Our target is the abasic site processing protein from Flavobacteriaceae.

Target sequence: MYYKLSNTAELDRVENELNLHFKHPKIYETEKIINGFKENTVSIITSENPHIIDYGIWGILPMPFNDDWEAFQQVSNTLNINRADLQTNKWYKDAFLNRRCLIIITGFFTSFIKDGSVYPYLVYSPLKSTITLGGIYNILEDGFITCSPILSRANSFIRSIHNINSKMPLIINEAQREEWLDTNKKQDLDYFAYCSQQTELKGHPIAKEFYKNDIIYNSIPEPVNYEDLPLFN

Starting binder sequence: MSEKAKRAIKRYTKALENLAEKVEKKIKKVEKEKGVDLSSLEDILDEAKEDIKLFAKQAKFMNAEMIYQEVYFIRSELKKLLNYLN

The two are predicted to dock like this:
Amino acid sequence: MYYKLSNTAELDRVENELNLHFKHPKIYETEKIINGFKENTVSIITSENPHIIDYGIWGILPMPFNDDWEAFQQVSNTLNINRADLQTNKWYKDAFLNRRCLIIITGFFTSFIKDGSVYPYLVYSPLKSTITLGGIYNILEDGFITCSPILSRANSFIRSIHNINSKMPLIINEAQREEWLDTNKKQDLDYFAYCSQQTELKGHPIAKEFYKNDIIYNSIPEPVNYEDLPLFN
Amino acid sequence: MSEKAKRAIKRYTKALENLAEKVEKKIKKVEKEKGVDLSSLEDILDEAKEDIKLFAKQAKFMNAEMIYQEVYFIRSELKKLLNYLN
Repeated sequence: MYYKLSNTAELDRVENELNLHFKHPKIYETEKIINGFKENTVSIITSENPHIIDYGIWGILPMPFNDDWEAFQQVSNTLNINRADLQTNKWYKDAFLNRRCLIIITGFFTSFIKDGSVYPYLVYSPLKSTITLGGIYNILEDGFITCSPILSRANSFIRSIHNINSKMPLIINEAQREEWLDTNKKQDLDYFAYCSQQTELKGHPIAKEFYKNDIIYNSIPEPVNYEDLPLFN
Repeated sequence: MSEKAKRAIKRYTKALENLAEKVEKKIKKVEKEKGVDLSSLEDILDEAKEDIKLFAKQAKFMNAEMIYQEVYFIRSELKKLLNYLN
């Protein structure tokens, strides 16, 4: 499961790499560990407004919605969208057809089990550039956007550092971003999943305090050498 | 890991395996009765089966939160497939 994300790119870098401006640049903040269970906000590009960077609350909600976000997520947990949900759930399918988005990050976290120990990894682009995740969104009656990333089958790199399940976030590379956001075209999710698997990624082990939600310090995402793991580079 | 946790892992694994088998039988029945190609759903089921195998192998090393989240995710996927096919 992928319930934490990272976005450490400064505003200017994000705008330059995406060739877009933030709708509200003054409220942009970097965040080393974005916890999906905390009703946190992520930077997104929506299919409805594909030429501006907006904000969405992580954890897609159905439309209409008039309940409590935290109460809903405790029962339904929409922080990750499986491709099964896109085929079998009416309101997820509707969002996939009409309200695709790109979620802007710099990294995500995996879990690797070896010799009875669990090791967290931070995953990122080899160029340390921004990554855009394919997601879906809905708009609440008050105009707030809620969104969630889609999961697809993990590539060989992710499987080498994530052995708790067969999933990874759906990565939409630059060449596919325009097509992903174009809701007027029939979308082939298998094509996007294939392109996502071709993405070059790097990662390193991080501090095990990552698993302790009551311990938060800025160095958690920094590289850690564990004797039990291969050297990273 | 406690004995209660070990028993829970064994129970969860068996329940997930039984649910996956039920989904598989339902896919084959619908394909036969309606003459349709459900290969996309078979692929989703194969991913869920892989996730069950990983859970069975790795769950003894997980904490309670990780176990709950993984079981919830696999079970939810399989239940949604089964309901869709009904």

Every structure and outcome here is a computer prediction, and none has been measured.

We begin by mutating the binder's Glu50 to Asn, and predicted affinity falls sharply. From the binder's second helix, the glutamate forms salt bridges with the target's Arg153 and Arg159 and rests against Ser166. Asparagine is shorter and neutral, so it probably cannot hold those arginines, and the model finds no convincing placement for the binder. The starting design remains our baseline.

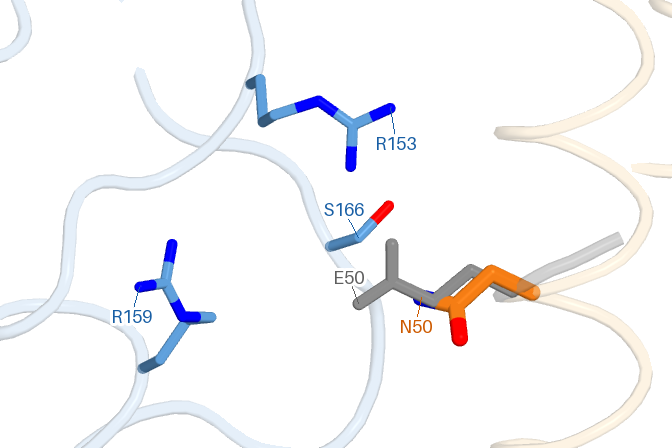
Glu50 to Asn beside the target's Arg153, Arg159 and Ser166, with the old side chain gray, the new one orange and target residues blue. Only one of the repeated predictions is pictured each time, with dashes for its possible hydrogen bonds; the text counts only contacts that most of the models share.

When we change its neighbor Asp51 to Phe, the modelled complex forms far less readily. The aspartate hydrogen-bonds to both the backbone and side chain of the target's Ser166 and pairs with Lys167. A bulky, nonpolar ring can make none of those bonds, which may be why no reliable complex emerges. We keep the aspartate.

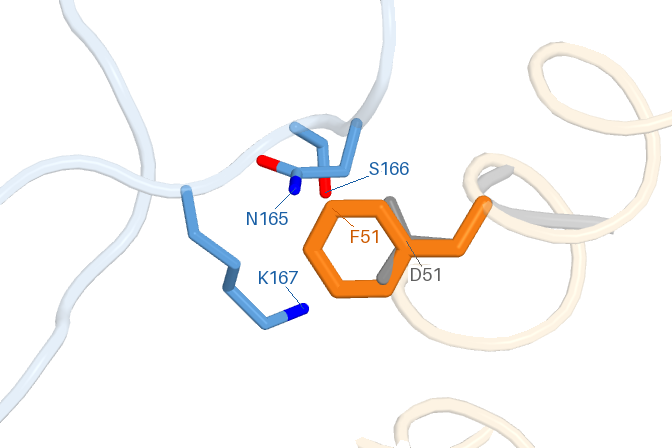
Asp51 to Phe, overlaid on the baseline pose, with the target's Asn165, Ser166 and Lys167.

On the binder's third helix, Met66 to Glu severely impairs predicted binding. Methionine lies against the target's Val118 and Ile164, while the mutant has no trustworthy pose. The likely cost is pressing a charge onto a hydrophobic patch, so methionine stays.

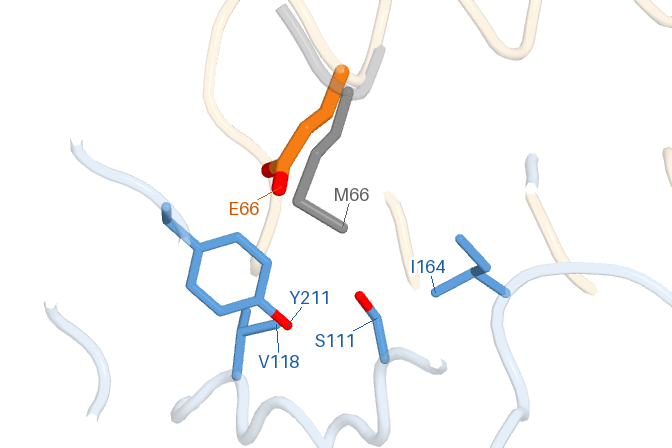
Met66 to Glu, overlaid on the baseline pose, with the target's Ser111, Val118, Ile164 and Tyr211.

With Glu70 changed to Lys, one turn further along, computed binding is greatly reduced. The glutamate hydrogen-bonds to the target's Asn165, and with lysine the binder cannot be docked with any certainty. A long, positive side chain may be unwelcome this close to the target's amino terminus. The baseline stands.

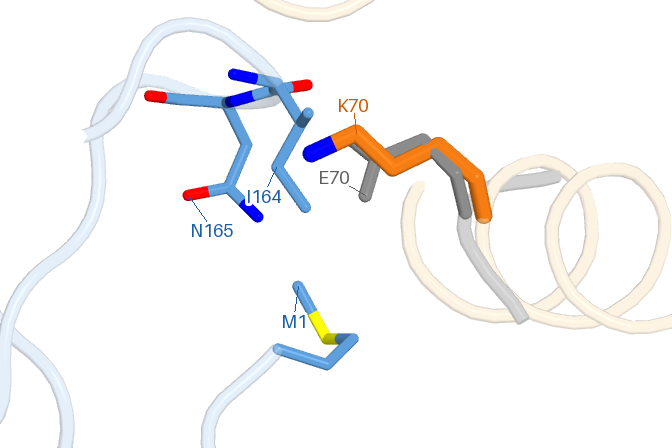
Glu70 to Lys, overlaid on the baseline pose, with the target's Met1, Ile164 and Asn165.

With Met62 mutated to Ala, the binder is expected to bind less tightly. Methionine reaches from the loop between the second and third helices to the target's Ile113 and Ile164, whereas alanine only grazes Ile113 and Val118. The binder's Glu77 also loses its hydrogen bond to the target's Asn82. Small gains elsewhere apparently cannot replace the hydrophobic packing, and we keep methionine.

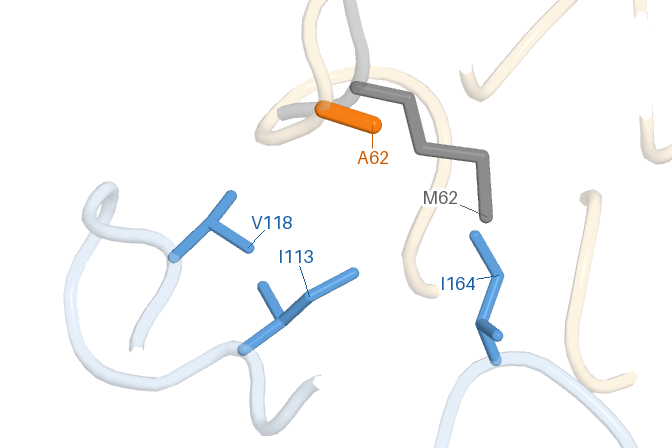
Met62 to Ala with the target's Ile113, Val118 and Ile164.

The next design changes the binder's Asn83 to Glu, and it is predicted to be much the stronger binder. Neither residue, late in the third helix, keeps a lasting contact with the target. Elsewhere, the binder's Glu70 gains a hydrogen bond to the backbone of the target's Met1 and its Leu81 meets Ala84, while its Glu77 loses the bond to Asn82. The effect seems indirect, and these contacts do not really explain its size. This becomes our baseline.

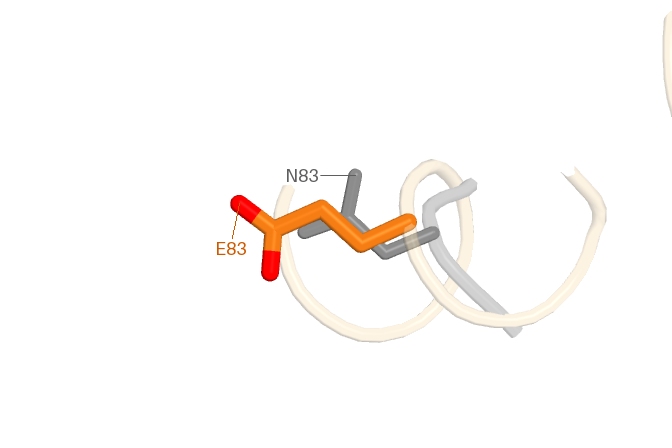
Asn83 to Glu, with no target residue near enough to draw.

Now we take Glu70 to Leu, and predicted affinity is maintained. Leucine trades the hydrogen bonds to the target's Met1 and Asn165 for packing against Met1 and Ile164. The binder's Met66 loses its hold on Val118 and Ile164, while its Asp43 gains a salt bridge to Arg83. The acid is evidently replaceable here, suggesting that lysine's trouble lay in what it introduced. We carry on with glutamate.

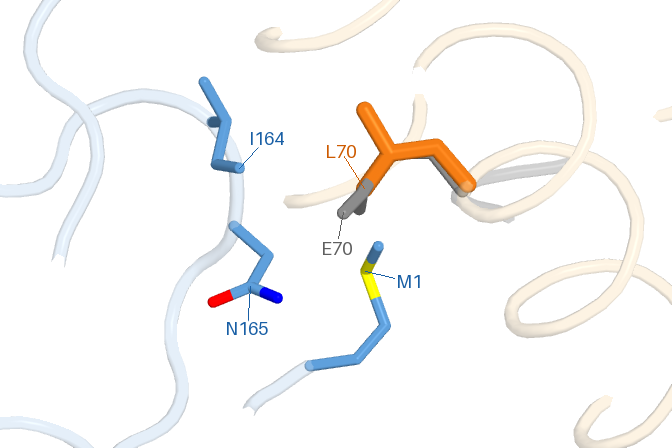
Glu70 to Leu with the target's Met1, Ile164 and Asn165.

When we mutate the binder's Lys80 to Ser, the modelled complex forms more readily. Lysine, on the third helix, makes a salt bridge with the target's Asp85, and serine hydrogen-bonds to the same residue. The binder's Phe73 picks up the target's Asn80, though its Leu41 loses packing on Gln87. Perhaps a short polar side chain lets the helix settle more comfortably. Serine joins the baseline.

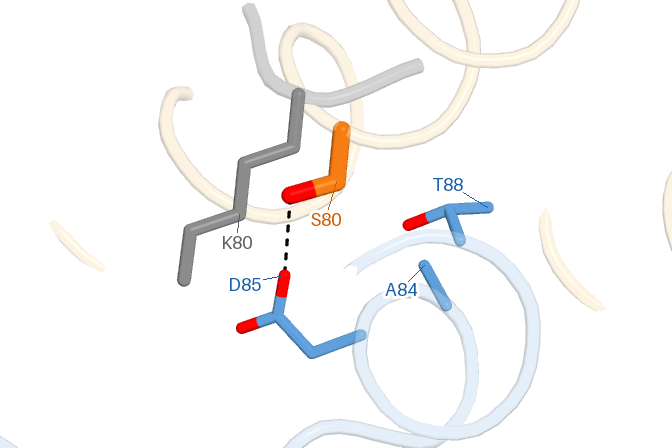
Lys80 to Ser with the target's Ala84, Asp85 and Thr88.

Back on the second helix, Leu54 to Glu impairs predicted binding. Leucine sits against the target's Ile164 and Asn165, but glutamate only brushes Asn163 and Ile164, and the binder's Glu70 loses contact with Ile164 too. As at position 66, a charge seems a poor substitute for nonpolar packing. Leucine stays.

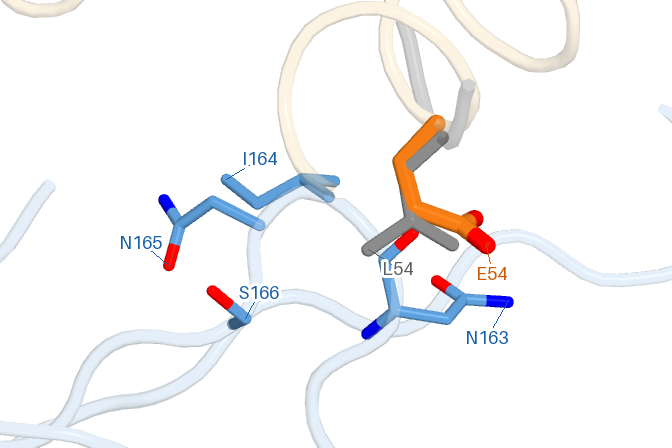
Leu54 to Glu with the target's Asn163, Ile164, Asn165 and Ser166.

With Gln69 changed to Gly, computed binding is enhanced. Glutamine leans from the third helix onto the target's Tyr3, while glycine hardly reaches Met1 or Tyr3. But the binder's Glu65 now packs against the target's Phe37, its Glu70 against Met1 and its Leu54 against Asn163, although its Met62 leaves Ile113. Glycine usually destabilizes a helix, yet here the space it frees may let its neighbors approach. We adopt it.

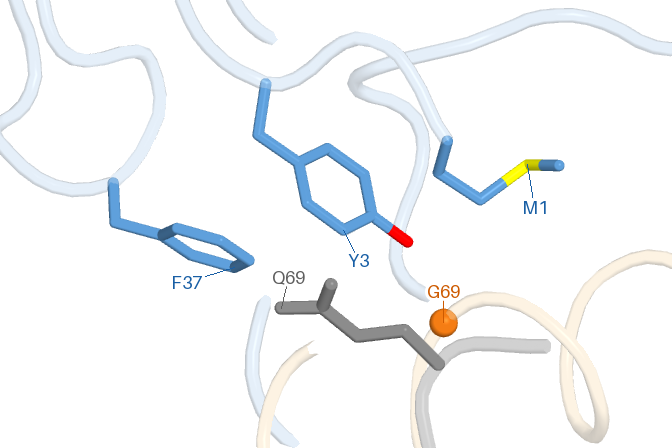
Gln69 to Gly with the target's Met1, Tyr3 and Phe37.

With Tyr72 mutated to His, the binder is expected to bind about as tightly. Both rings extend from the third helix to the target's Ser76 and Asn77. Histidine adds a hydrogen bond to the Ser76 backbone, without apparent benefit, so we retain tyrosine.

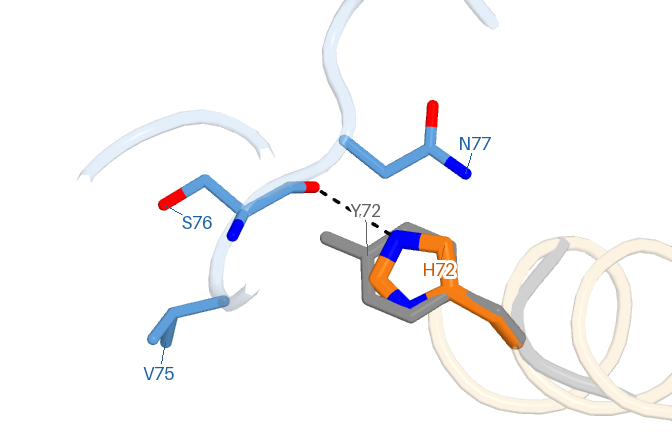
Tyr72 to His with the target's Val75, Ser76 and Asn77.

The design that takes Asp46 to Val is predicted to be neither stronger nor weaker. This second-helix aspartate only skims the target's Arg153, and valine makes no persistent contact. There seems to be little to lose here, and the baseline is unchanged.

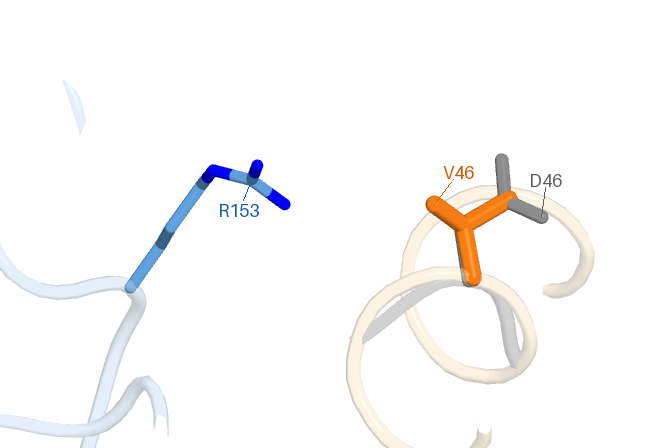
Asp46 to Val with the target's Arg153.

Further along that helix we change Gln58 to Met, and predicted affinity holds steady. Both side chains lie on the target's Ile113, and methionine also reaches Asn163. Their similar length may matter more than their polarity. We leave glutamine in place.

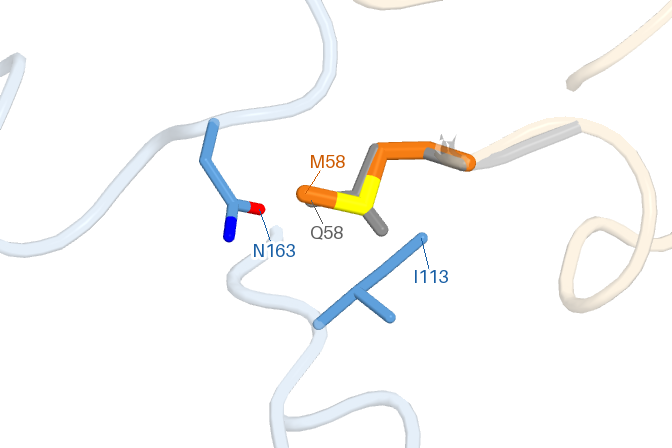
Gln58 to Met with the target's Ile113 and Asn163.

When we mutate Leu41 to Lys, early in the second helix, the modelled complex forms about as readily. Leucine's faint contact with the target's Gln87 becomes a hydrogen bond, and the binder's Ser76 gains another with Asn82. Such bonds compete with water, which may be why they add so little. We do not carry this forward.

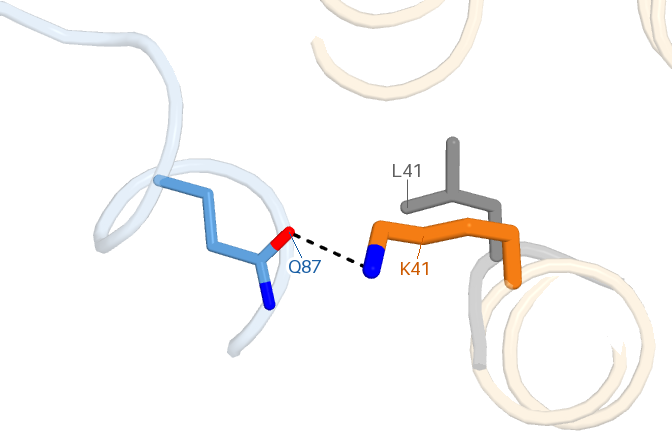
Leu41 to Lys with the target's Gln87.

Returning to the third helix, Gly69 to Ile impairs predicted binding. Isoleucine packs on the target's Met1 and Tyr3, which glycine scarcely touches. However, the binder's Glu65 loses both Phe37 and a hydrogen bond to Asn213, and its Glu70 loses packing on Met1. Like glutamine before it, isoleucine seems to hold its neighbors away. Glycine stays.

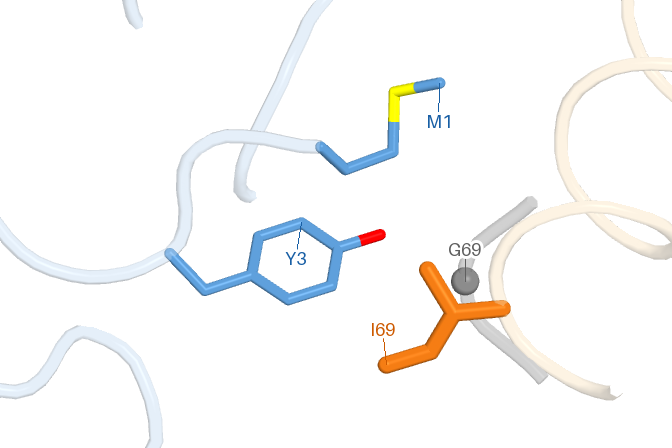
Gly69 to Ile with the target's Met1 and Tyr3.

With Tyr72 changed to Trp, computed binding is maintained. The larger ring covers the same target residues, Ser76 and Asn77. Taken with histidine, this suggests a site indifferent to ring size, and tyrosine remains.

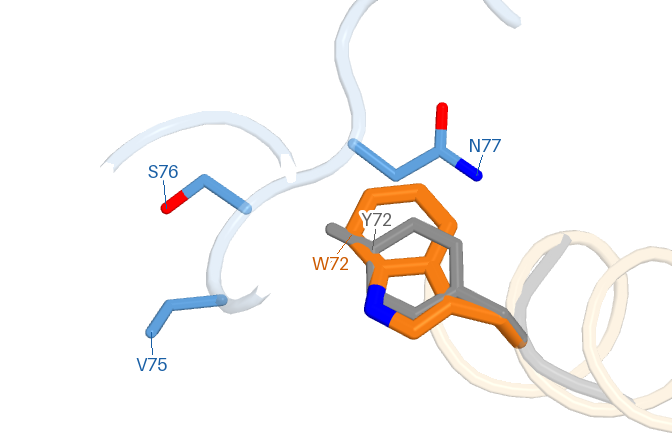
Tyr72 to Trp with the target's Val75, Ser76 and Asn77.

With Phe61 mutated to Ser, the binder is expected to bind about as tightly. At the end of the second helix, serine still meets the target's Ile113 and Gly116, though the binder's Ser80 loses some packing on Asp85. The ring appears dispensable, but with no gain we keep the baseline.

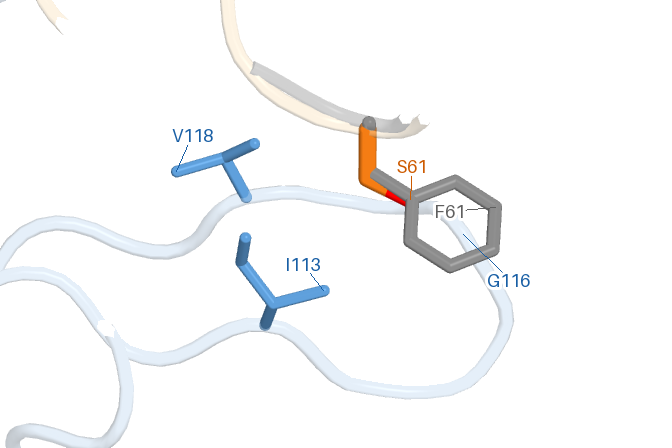
Phe61 to Ser with the target's Ile113, Gly116 and Val118.

Our best design therefore carries Asn83 to Glu, Lys80 to Ser and Gln69 to Gly. It is predicted to bind far better than the starting design, with a confidently modelled interface.

Final binder sequence: MSEKAKRAIKRYTKALENLAEKVEKKIKKVEKEKGVDLSSLEDILDEAKEDIKLFAKQAKFMNAEMIYGEVYFIRSELKSLLEYLN

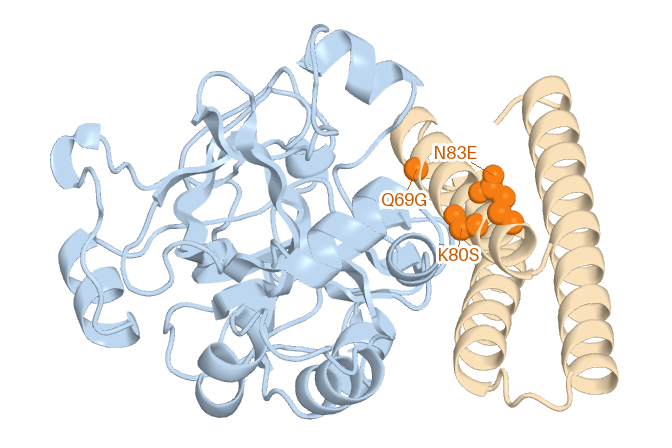
The final complex, with the target pale blue, the binder pale orange and the mutated side chains as orange spheres.

So what does this target want? The predictions favor acids on the binder's second helix: Glu50 facing the target's Arg159, and Asp51 bonding to Ser166 and Lys167. They also favor substantial hydrophobic side chains at binder positions 54, 62 and 66, gathered around the target's Ile164. The binder's Glu47 pairs with the target's Arg83, Arg153 and Lys167, and its Phe73 packs broadly between Met1 and Lys167, though neither is tested by mutation.

On the third helix, the predictions prefer glycine at 69, a small polar serine at 80 facing the target's Asp85, and glutamate at 83 for reasons that remain unclear. Position 70 accepts glutamate or leucine, position 72 takes any of the rings tried, and positions 41, 46, 58 and 61 tolerate their substitutions.

The predictions argue against giving up the acids at 50 and 51, placing acids at 54 or 66, shrinking Met62, putting lysine at 70 or adding bulk at 69. Above all, they favor judging a side chain by the whole interface, because a contact it gains can cost its neighbors more.